Scientist: A phenylalanine sits midway along the strand where this minibinder meets its target, citrate lyase holo-[acyl-carrier protein] synthase from Clostridium.

The target sequence is: MINSLENNDKKNTCSFINKLIRRYNMPYILMKVNYPGTNKSNEITNSIIENLDDIMSDIFSPFIVFKSLRITEEGPVVTFVLDKDPMEIKKTTVEIEDKHILGDCVNIDVYDKDMNKITRQLMGYPPRKCFICDGTAKNCMKKNAHGNDRIIQYVVGKYREYMENFHGKKV

The 83-residue starting binder is: SEEDEFVEIVREVAEYIASLARYGTKPIRHRIVGKGGRNTVTIELDKNPYGTRVRVYLNFPPEDAELARRVGEVLREALKDYL

Structure prediction before any mutation:
Amino acid sequence: MINSLENNDKKNTCSFINKLIRRYNMPYILMKVNYPGTNKSNEITNSIIENLDDIMSDIFSPFIVFKSLRITEEGPVVTFVLDKDPMEIKKTTVEIEDKHILGDCVNIDVYDKDMNKITRQLMGYPPRKCFICDGTAKNCMKKNAHGNDRIIQYVVGKYREYMENFHGKKV
Amino acid sequence: SEEDEFVEIVREVAEYIASLARYGTKPIRHRIVGKGGRNTVTIELDKNPYGTRVRVYLNFPPEDAELARRVGEVLREALKDYL
Repeated sequence: MINSLENNDKKNTCSFINKLIRRYNMPYILMKVNYPGTNKSNEITNSIIENLDDIMSDIFSPFIVFKSLRITEEGPVVTFVLDKDPMEIKKTTVEIEDKHILGDCVNIDVYDKDMNKITRQLMGYPPRKCFICDGTAKNCMKKNAHGNDRIIQYVVGKYREYMENFHGKKV
Repeated sequence: SEEDEFVEIVREVAEYIASLARYGTKPIRHRIVGKGGRNTVTIELDKNPYGTRVRVYLNFPPEDAELARRVGEVLREALKDYL
């Protein structure tokens, strides 16, 4: 029963978000935290998404047509609808994923106005690497190669590292 | 218009949250931000054993006061039983 209710909520959420995105007929971003298990909305994941939301909002500010931050049992999700070339959007989001200290902790998907995903492969980038081993993130997630505890430990560790870098500079 | 579309999206989100308040089981927070990051609507649904409450926060620049009024109207109508 509990699993049935959660599955129903996921389907309704996806349908609702898709309706909102189709109203704009523009490229969009979906950003989620890579946090496994059933406790996906927590102090750490919500803080991670809010910090990256702030950065992406600053970068994309002149192009934002609509933005949604949604916090549910499924975890925090940010959606940006952007009046900007989706290939240029993807270039920027890959840079964030690869270079920001929290980049490993999130998945930032980019879609064109027709809901086609703009992939790293389409752009000629190498596949995203797993942060635990030398494999690809896609293969490790597909095979569930590392287990929830290792993923959680990595995300928590990166969050703590991020917070320490802001120590003494807090405004 | 872009403002009409924003008001309609706010209505749809508020009506969805009202349905969760009536039939759903878990808290939710949904923040909607308009063009250029200017207009922010935050709707928080709190459910606990003692009841259900919805909180609404608006952050609009002063020049968008009429849009804020229109947004407030659709929020009050959709969420009247929980505000």

How do they fit together?

Colleague: That phenylalanine is target F66. The binder's first strand pairs with the target strand carrying it, while the binder's first helix lies against target F16, L20, R23 and Y24. All structures and outcomes here are computed, not measured.

Scientist: What does E12→I do in the binder's helix?

Colleague: Predicted affinity falls. The glutamate forms a salt bridge with target R23, whereas isoleucine rests against target F16, K19 and R23. That packing apparently cannot make up for losing a polar side chain beside two charged ones.

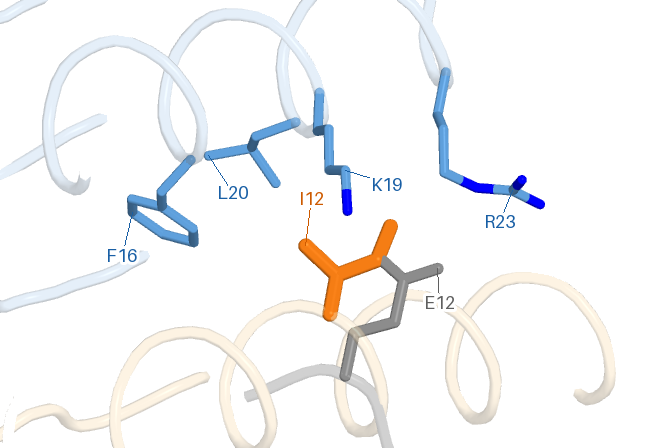
Binder E12→I near target F16, K19, L20 and R23, with the old side chain gray, the new one orange and target residues blue. Only one of the repeated predictions is pictured each time, with dashes for its possible hydrogen bonds; the text goes by what most predictions agree on, which may be fewer bonds.

Scientist: What about I9→Q with G36→D?

Colleague: The modelled interaction gets much weaker, and the binder cannot be placed reliably. I9 nestles among target L20, R23, Y24 and F66, and G36 makes a backbone hydrogen bond with target I64. Glutamine may suit that greasy patch poorly, but either substitution could be responsible.

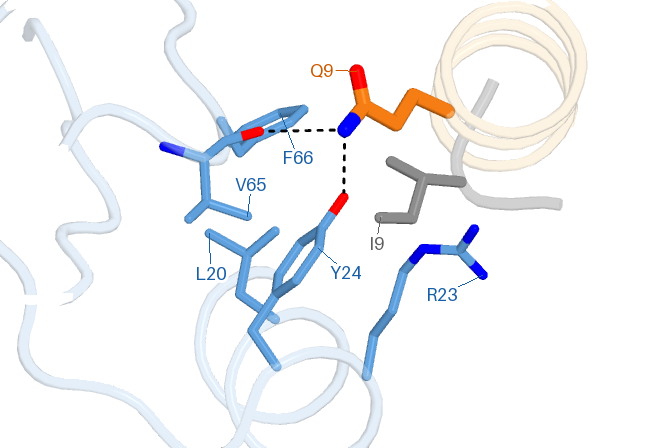
Binder I9→Q with target L20, R23, Y24, V65 and F66.

Scientist: And E5→Q together with E8→V?

Colleague: The pair is predicted to be harmless. Position 5 trades its salt bridge with target R23 for a hydrogen bond to that residue's backbone and packing against R23 and Y24. V8 leans on R23, which E8 only grazes. The gains and losses may cancel.

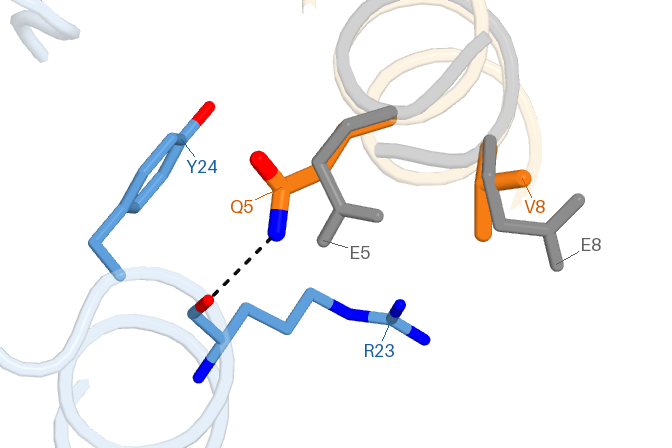
Binder E5→Q and E8→V beside target R23 and Y24.

Scientist: How does E5→D fare?

Colleague: Predicted affinity rises, and this candidate becomes the current lead. Aspartate keeps the salt bridge with target R23 and adds contact with Y24. The shorter acid seems to fit more snugly against this target helix.

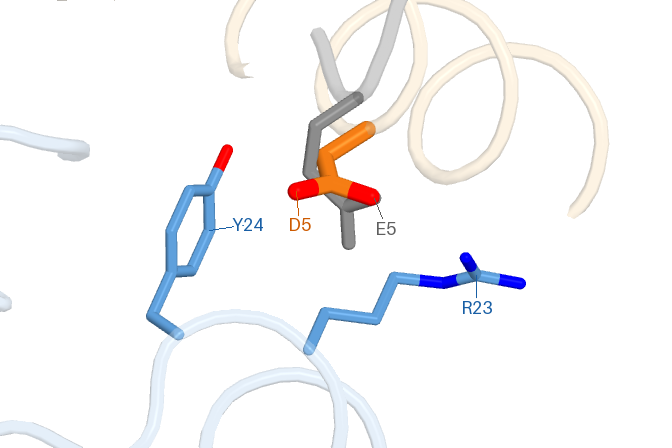
Binder E5→D beside target R23 and Y24.

Scientist: What happens with S19→R, farther along the binder's helix?

Colleague: It is predicted to be harmful. Neither side chain holds a lasting contact with the target, and binder K35 even gains packing against target V65, so the contacts don't explain the loss.

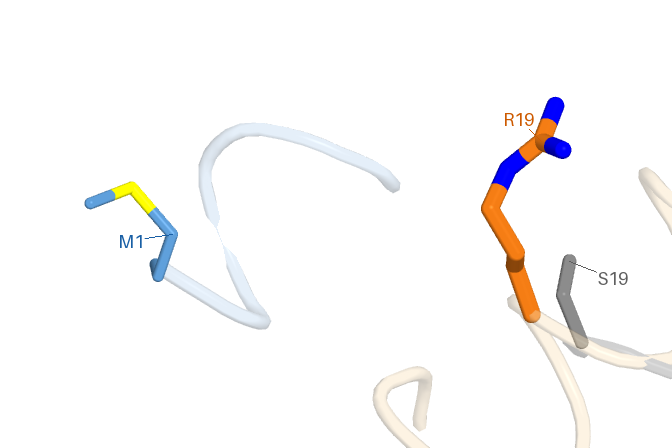
Binder S19→R with target M1.

Scientist: And R29→L, in the binder's strand?

Colleague: Predicted affinity holds about level, so the current lead stays. Leucine loses the salt bridge to target E50 but keeps the packing and backbone hydrogen bond with target I71. That bridge looks dispensable.

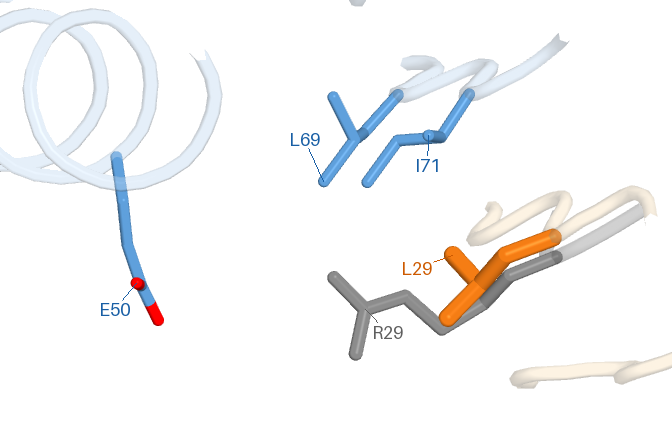
Binder R29→L near target E50, L69 and I71.

Scientist: What does E12→L do?

Colleague: Predicted affinity falls sharply. The salt bridge to target R23 gives way to packing against K19 alone. As with isoleucine, a hydrophobic side chain seems ill suited to these charged neighbours.

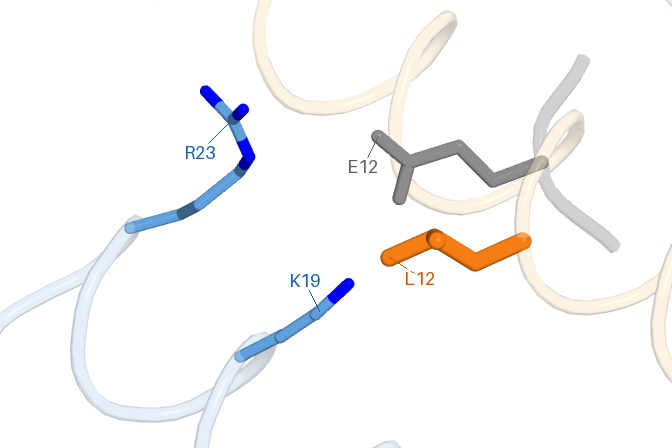
Binder E12→L with target K19 and R23.

Scientist: How about V33→L?

Colleague: The modelled interaction gets far weaker. Both residues touch target K67 and hydrogen-bond to its backbone, but binder R31 loses its packing against target L69. Valine's branching near the backbone favors strands, so leucine may disturb the local geometry.

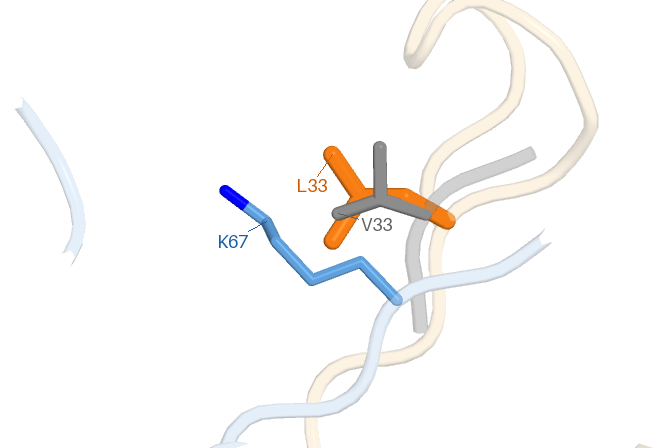
Binder V33→L beside target K67.

Scientist: What comes of D5→E plus G34→R?

Colleague: Together they are predicted to be harmful. E5 still pairs with target R23 but loses Y24, and R34 finds no stable partner where glycine skims target I64 and V65. Binder K35 gains contact with V65, while an E8 salt bridge to R23 and the G36 backbone bond to I64 disappear. Undoing the aspartate could account for the decline, so arginine's share is unclear.

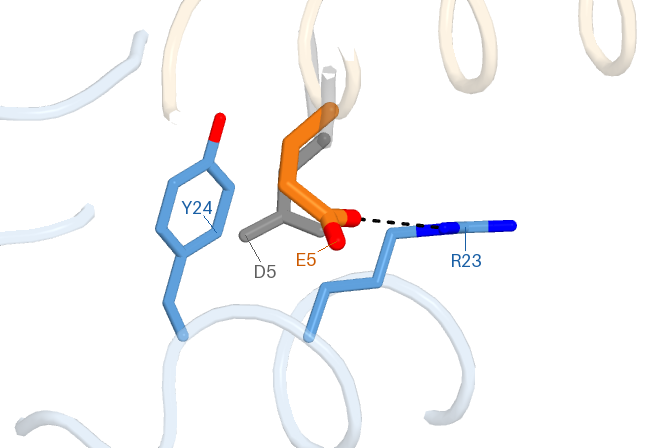
Binder D5→E near target R23 and Y24.

Scientist: And reversing a charge with E12→K?

Colleague: Predicted affinity is essentially unchanged. Lysine touches target L20 and sits near the like-charged R23, which loses its salt bridges to binder positions 8 and 12. Position 12 may therefore need a long, polar side chain more than a negative charge. The current lead keeps glutamate.

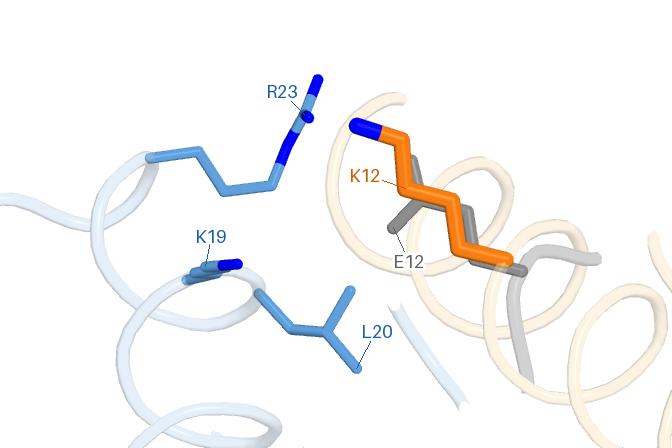
Binder E12→K with target K19, L20 and R23.

Scientist: What about the candidate with H30→L and P62→K?

Colleague: The modelled interaction gets stronger, and both enter the current lead. Histidine touches target F16 and R70 and hydrogen-bonds to S68, while leucine lies against I17 and R70. Binder Y16 gains hydrogen bonds to target N12 and T13, though binder E8 lets go of R23. Loop position 62 has no persistent target contact either way, so leucine's hydrophobic fit is the likelier cause, but it isn't isolated.

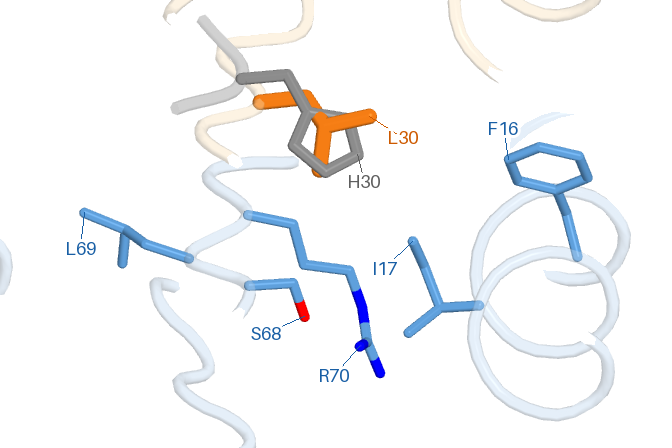
Binder H30→L among target F16, I17, S68, L69 and R70.

Scientist: How does the isomer compare, L30→I?

Colleague: It is predicted to be very harmful. Isoleucine loses target I17 and only brushes L69 and R70. Branching closer to the backbone probably puts its bulk where it cannot fill the same space.

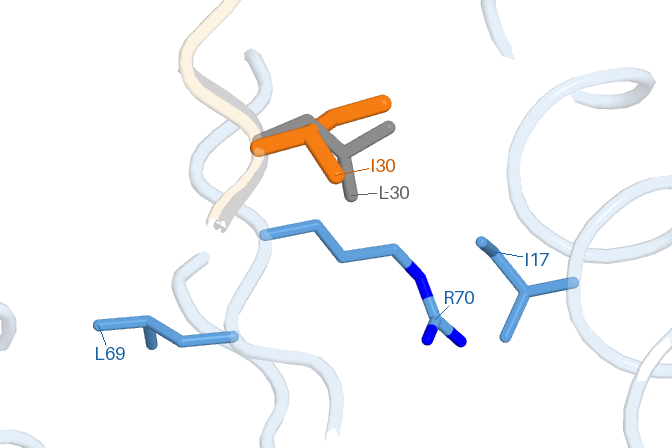
Binder L30→I near target I17, L69 and R70.

Scientist: And L30→W with V33→Y?

Colleague: The modelled interaction stays about as strong, and neither is kept. Tryptophan retains target I17 and R70, adding T13, F16 and a hydrogen bond to S68. Tyrosine retains target K67 and adds S68, and binder T25 reaches target L5 and D9. However, binder I28 and R31 lose packing against T13 and L69, respectively, and K35 loses its backbone bond to V65. Extra aromatic contact may come at the expense of strand pairing.

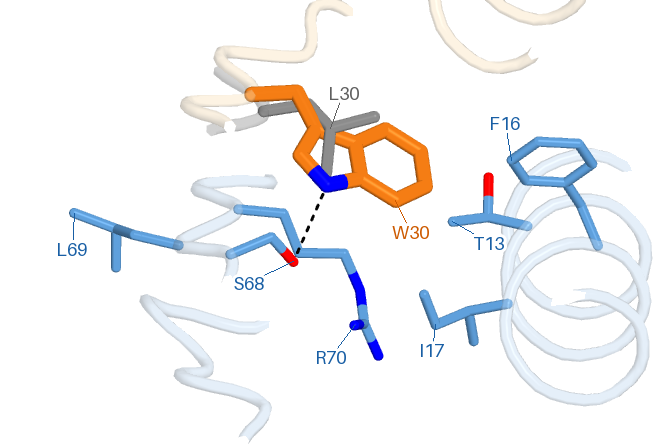
Binder L30→W among target T13, F16, I17, S68, L69 and R70.

Scientist: What does E63→K change?

Colleague: It is predicted to be harmless, and the current lead stands. Neither residue in this binder loop engages the target steadily, which presumably makes the charge unimportant.

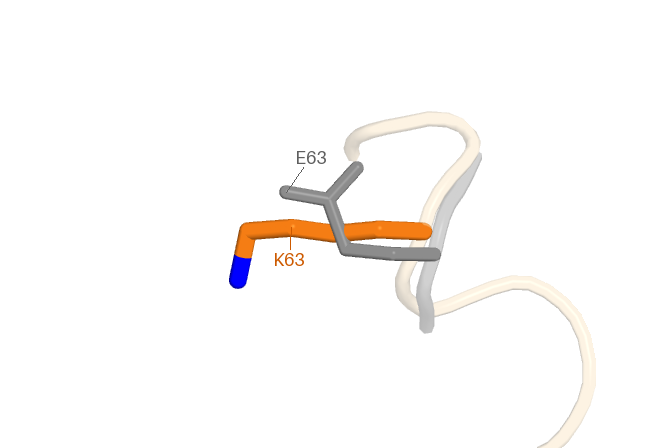
Binder E63→K, with no target residue close enough to draw.

Scientist: How about Y16→Q with I32→V?

Colleague: Predicted affinity falls steeply, leaving no trustworthy bound arrangement. In the current lead, Y16 lies against target N12, T13 and F16, hydrogen-bonding to the first two, and I32 touches target F66. Shrinking both may loosen helix and strand together, though their effects can't be separated.

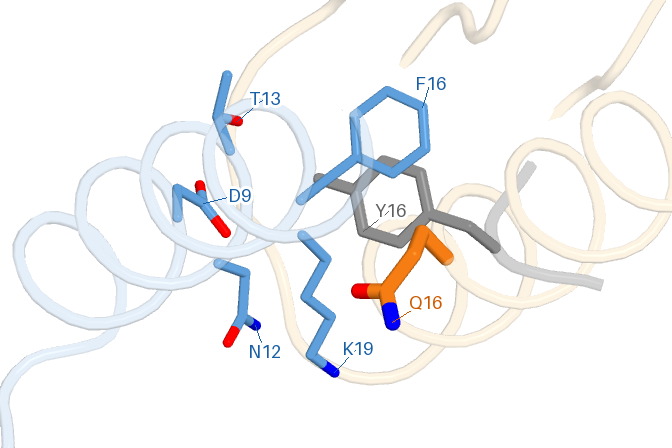
Binder Y16→Q with target D9, N12, T13, F16 and K19.

Scientist: And I28→A?

Colleague: The modelled interaction becomes much weaker. Isoleucine spans target T13 and T72, whereas alanine scarcely reaches I71 and T72. Binder Y16 also loses its hydrogen bonds to N12 and T13, and new contacts from binder E8 and I9 to target R23 don't compensate. Bulk here probably braces this end of the interface.

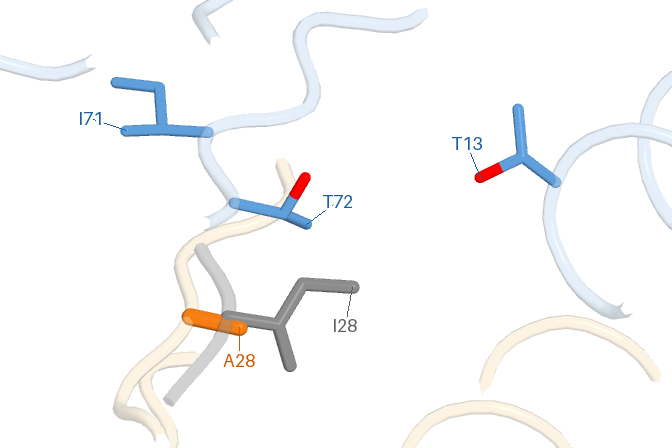
Binder I28→A near target T13, I71 and T72.

Scientist: What happens with G34→L?

Colleague: It is predicted to be helpful, making this candidate the current lead. Glycine hardly meets target I64 and V65, but leucine settles against F66. Binder K35 gains packing with I64 and V65, and I9 with R23. Covering the aromatic ring seems to outweigh the contacts that binder Y16, K26 and I28 lose with target N12, E73 and T13, respectively.

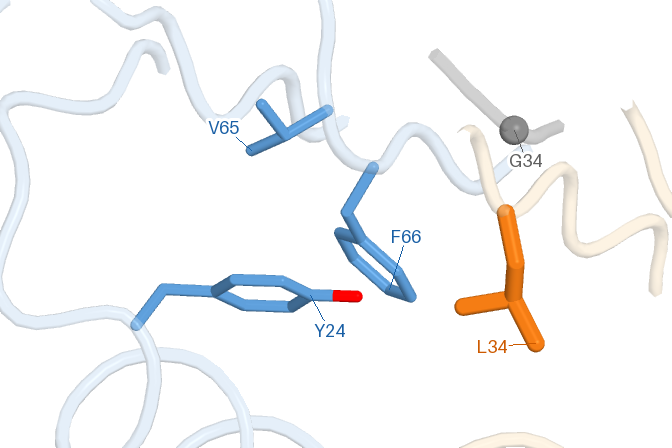
Binder G34→L with target Y24, V65 and F66.

Scientist: And I32→L?

Colleague: Predicted affinity hardly moves, so isoleucine stays. Leucine preserves the contact with target F66 and adds S68, suggesting that either hydrophobic shape serves.

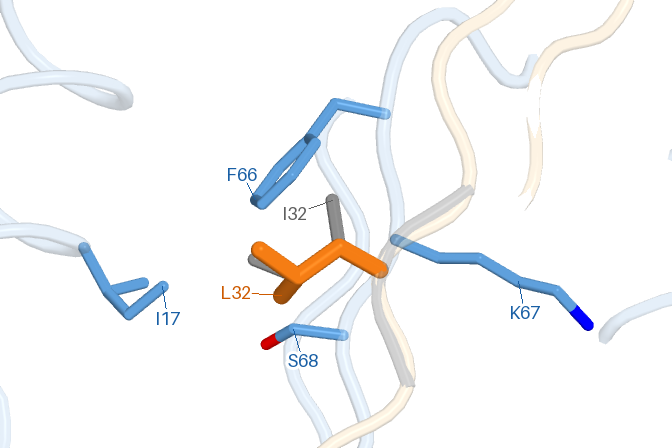
Binder I32→L near target I17, F66, K67 and S68.

Scientist: Which candidate is best overall?

Colleague: The one carrying E5→D, H30→L, G34→L and P62→K, whose modelled interaction is far stronger than the starting binder's, with a confidently predicted interface.

Its sequence is: SEEDDFVEIVREVAEYIASLARYGTKPIRLRIVLKGGRNTVTIELDKNPYGTRVRVYLNFPKEDAELARRVGEVLREALKDYL

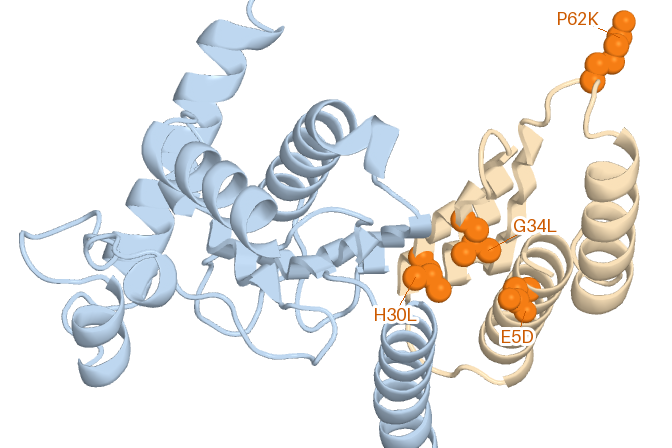
The final complex, with the target pale blue, the binder pale orange and side chains that differ from the start as orange spheres.

Scientist: So what does this target want from a binder?

Colleague: The predictions favor a binder strand whose backbone pairs with target V65, K67, L69 and I71, carrying well-fitted hydrophobic side chains. That means isoleucine at 28 against T72, leucine at 30 against R70, and isoleucine or leucine at 32 plus leucine at 34 over F66. Valine suits position 33.

On the binder's helix, they favor aspartate at 5 and a long, charged residue at 12, both near target R23. Binder I9 against target L20 and Y24, and V13 and Y16 against target F16, look worth keeping, though none is changed alone. They disfavor isoleucine or leucine at 12, arginine at 19, alanine at 28, isoleucine at 30 and leucine at 33. Along the strand, shape appears to matter more than simply adding hydrophobic bulk.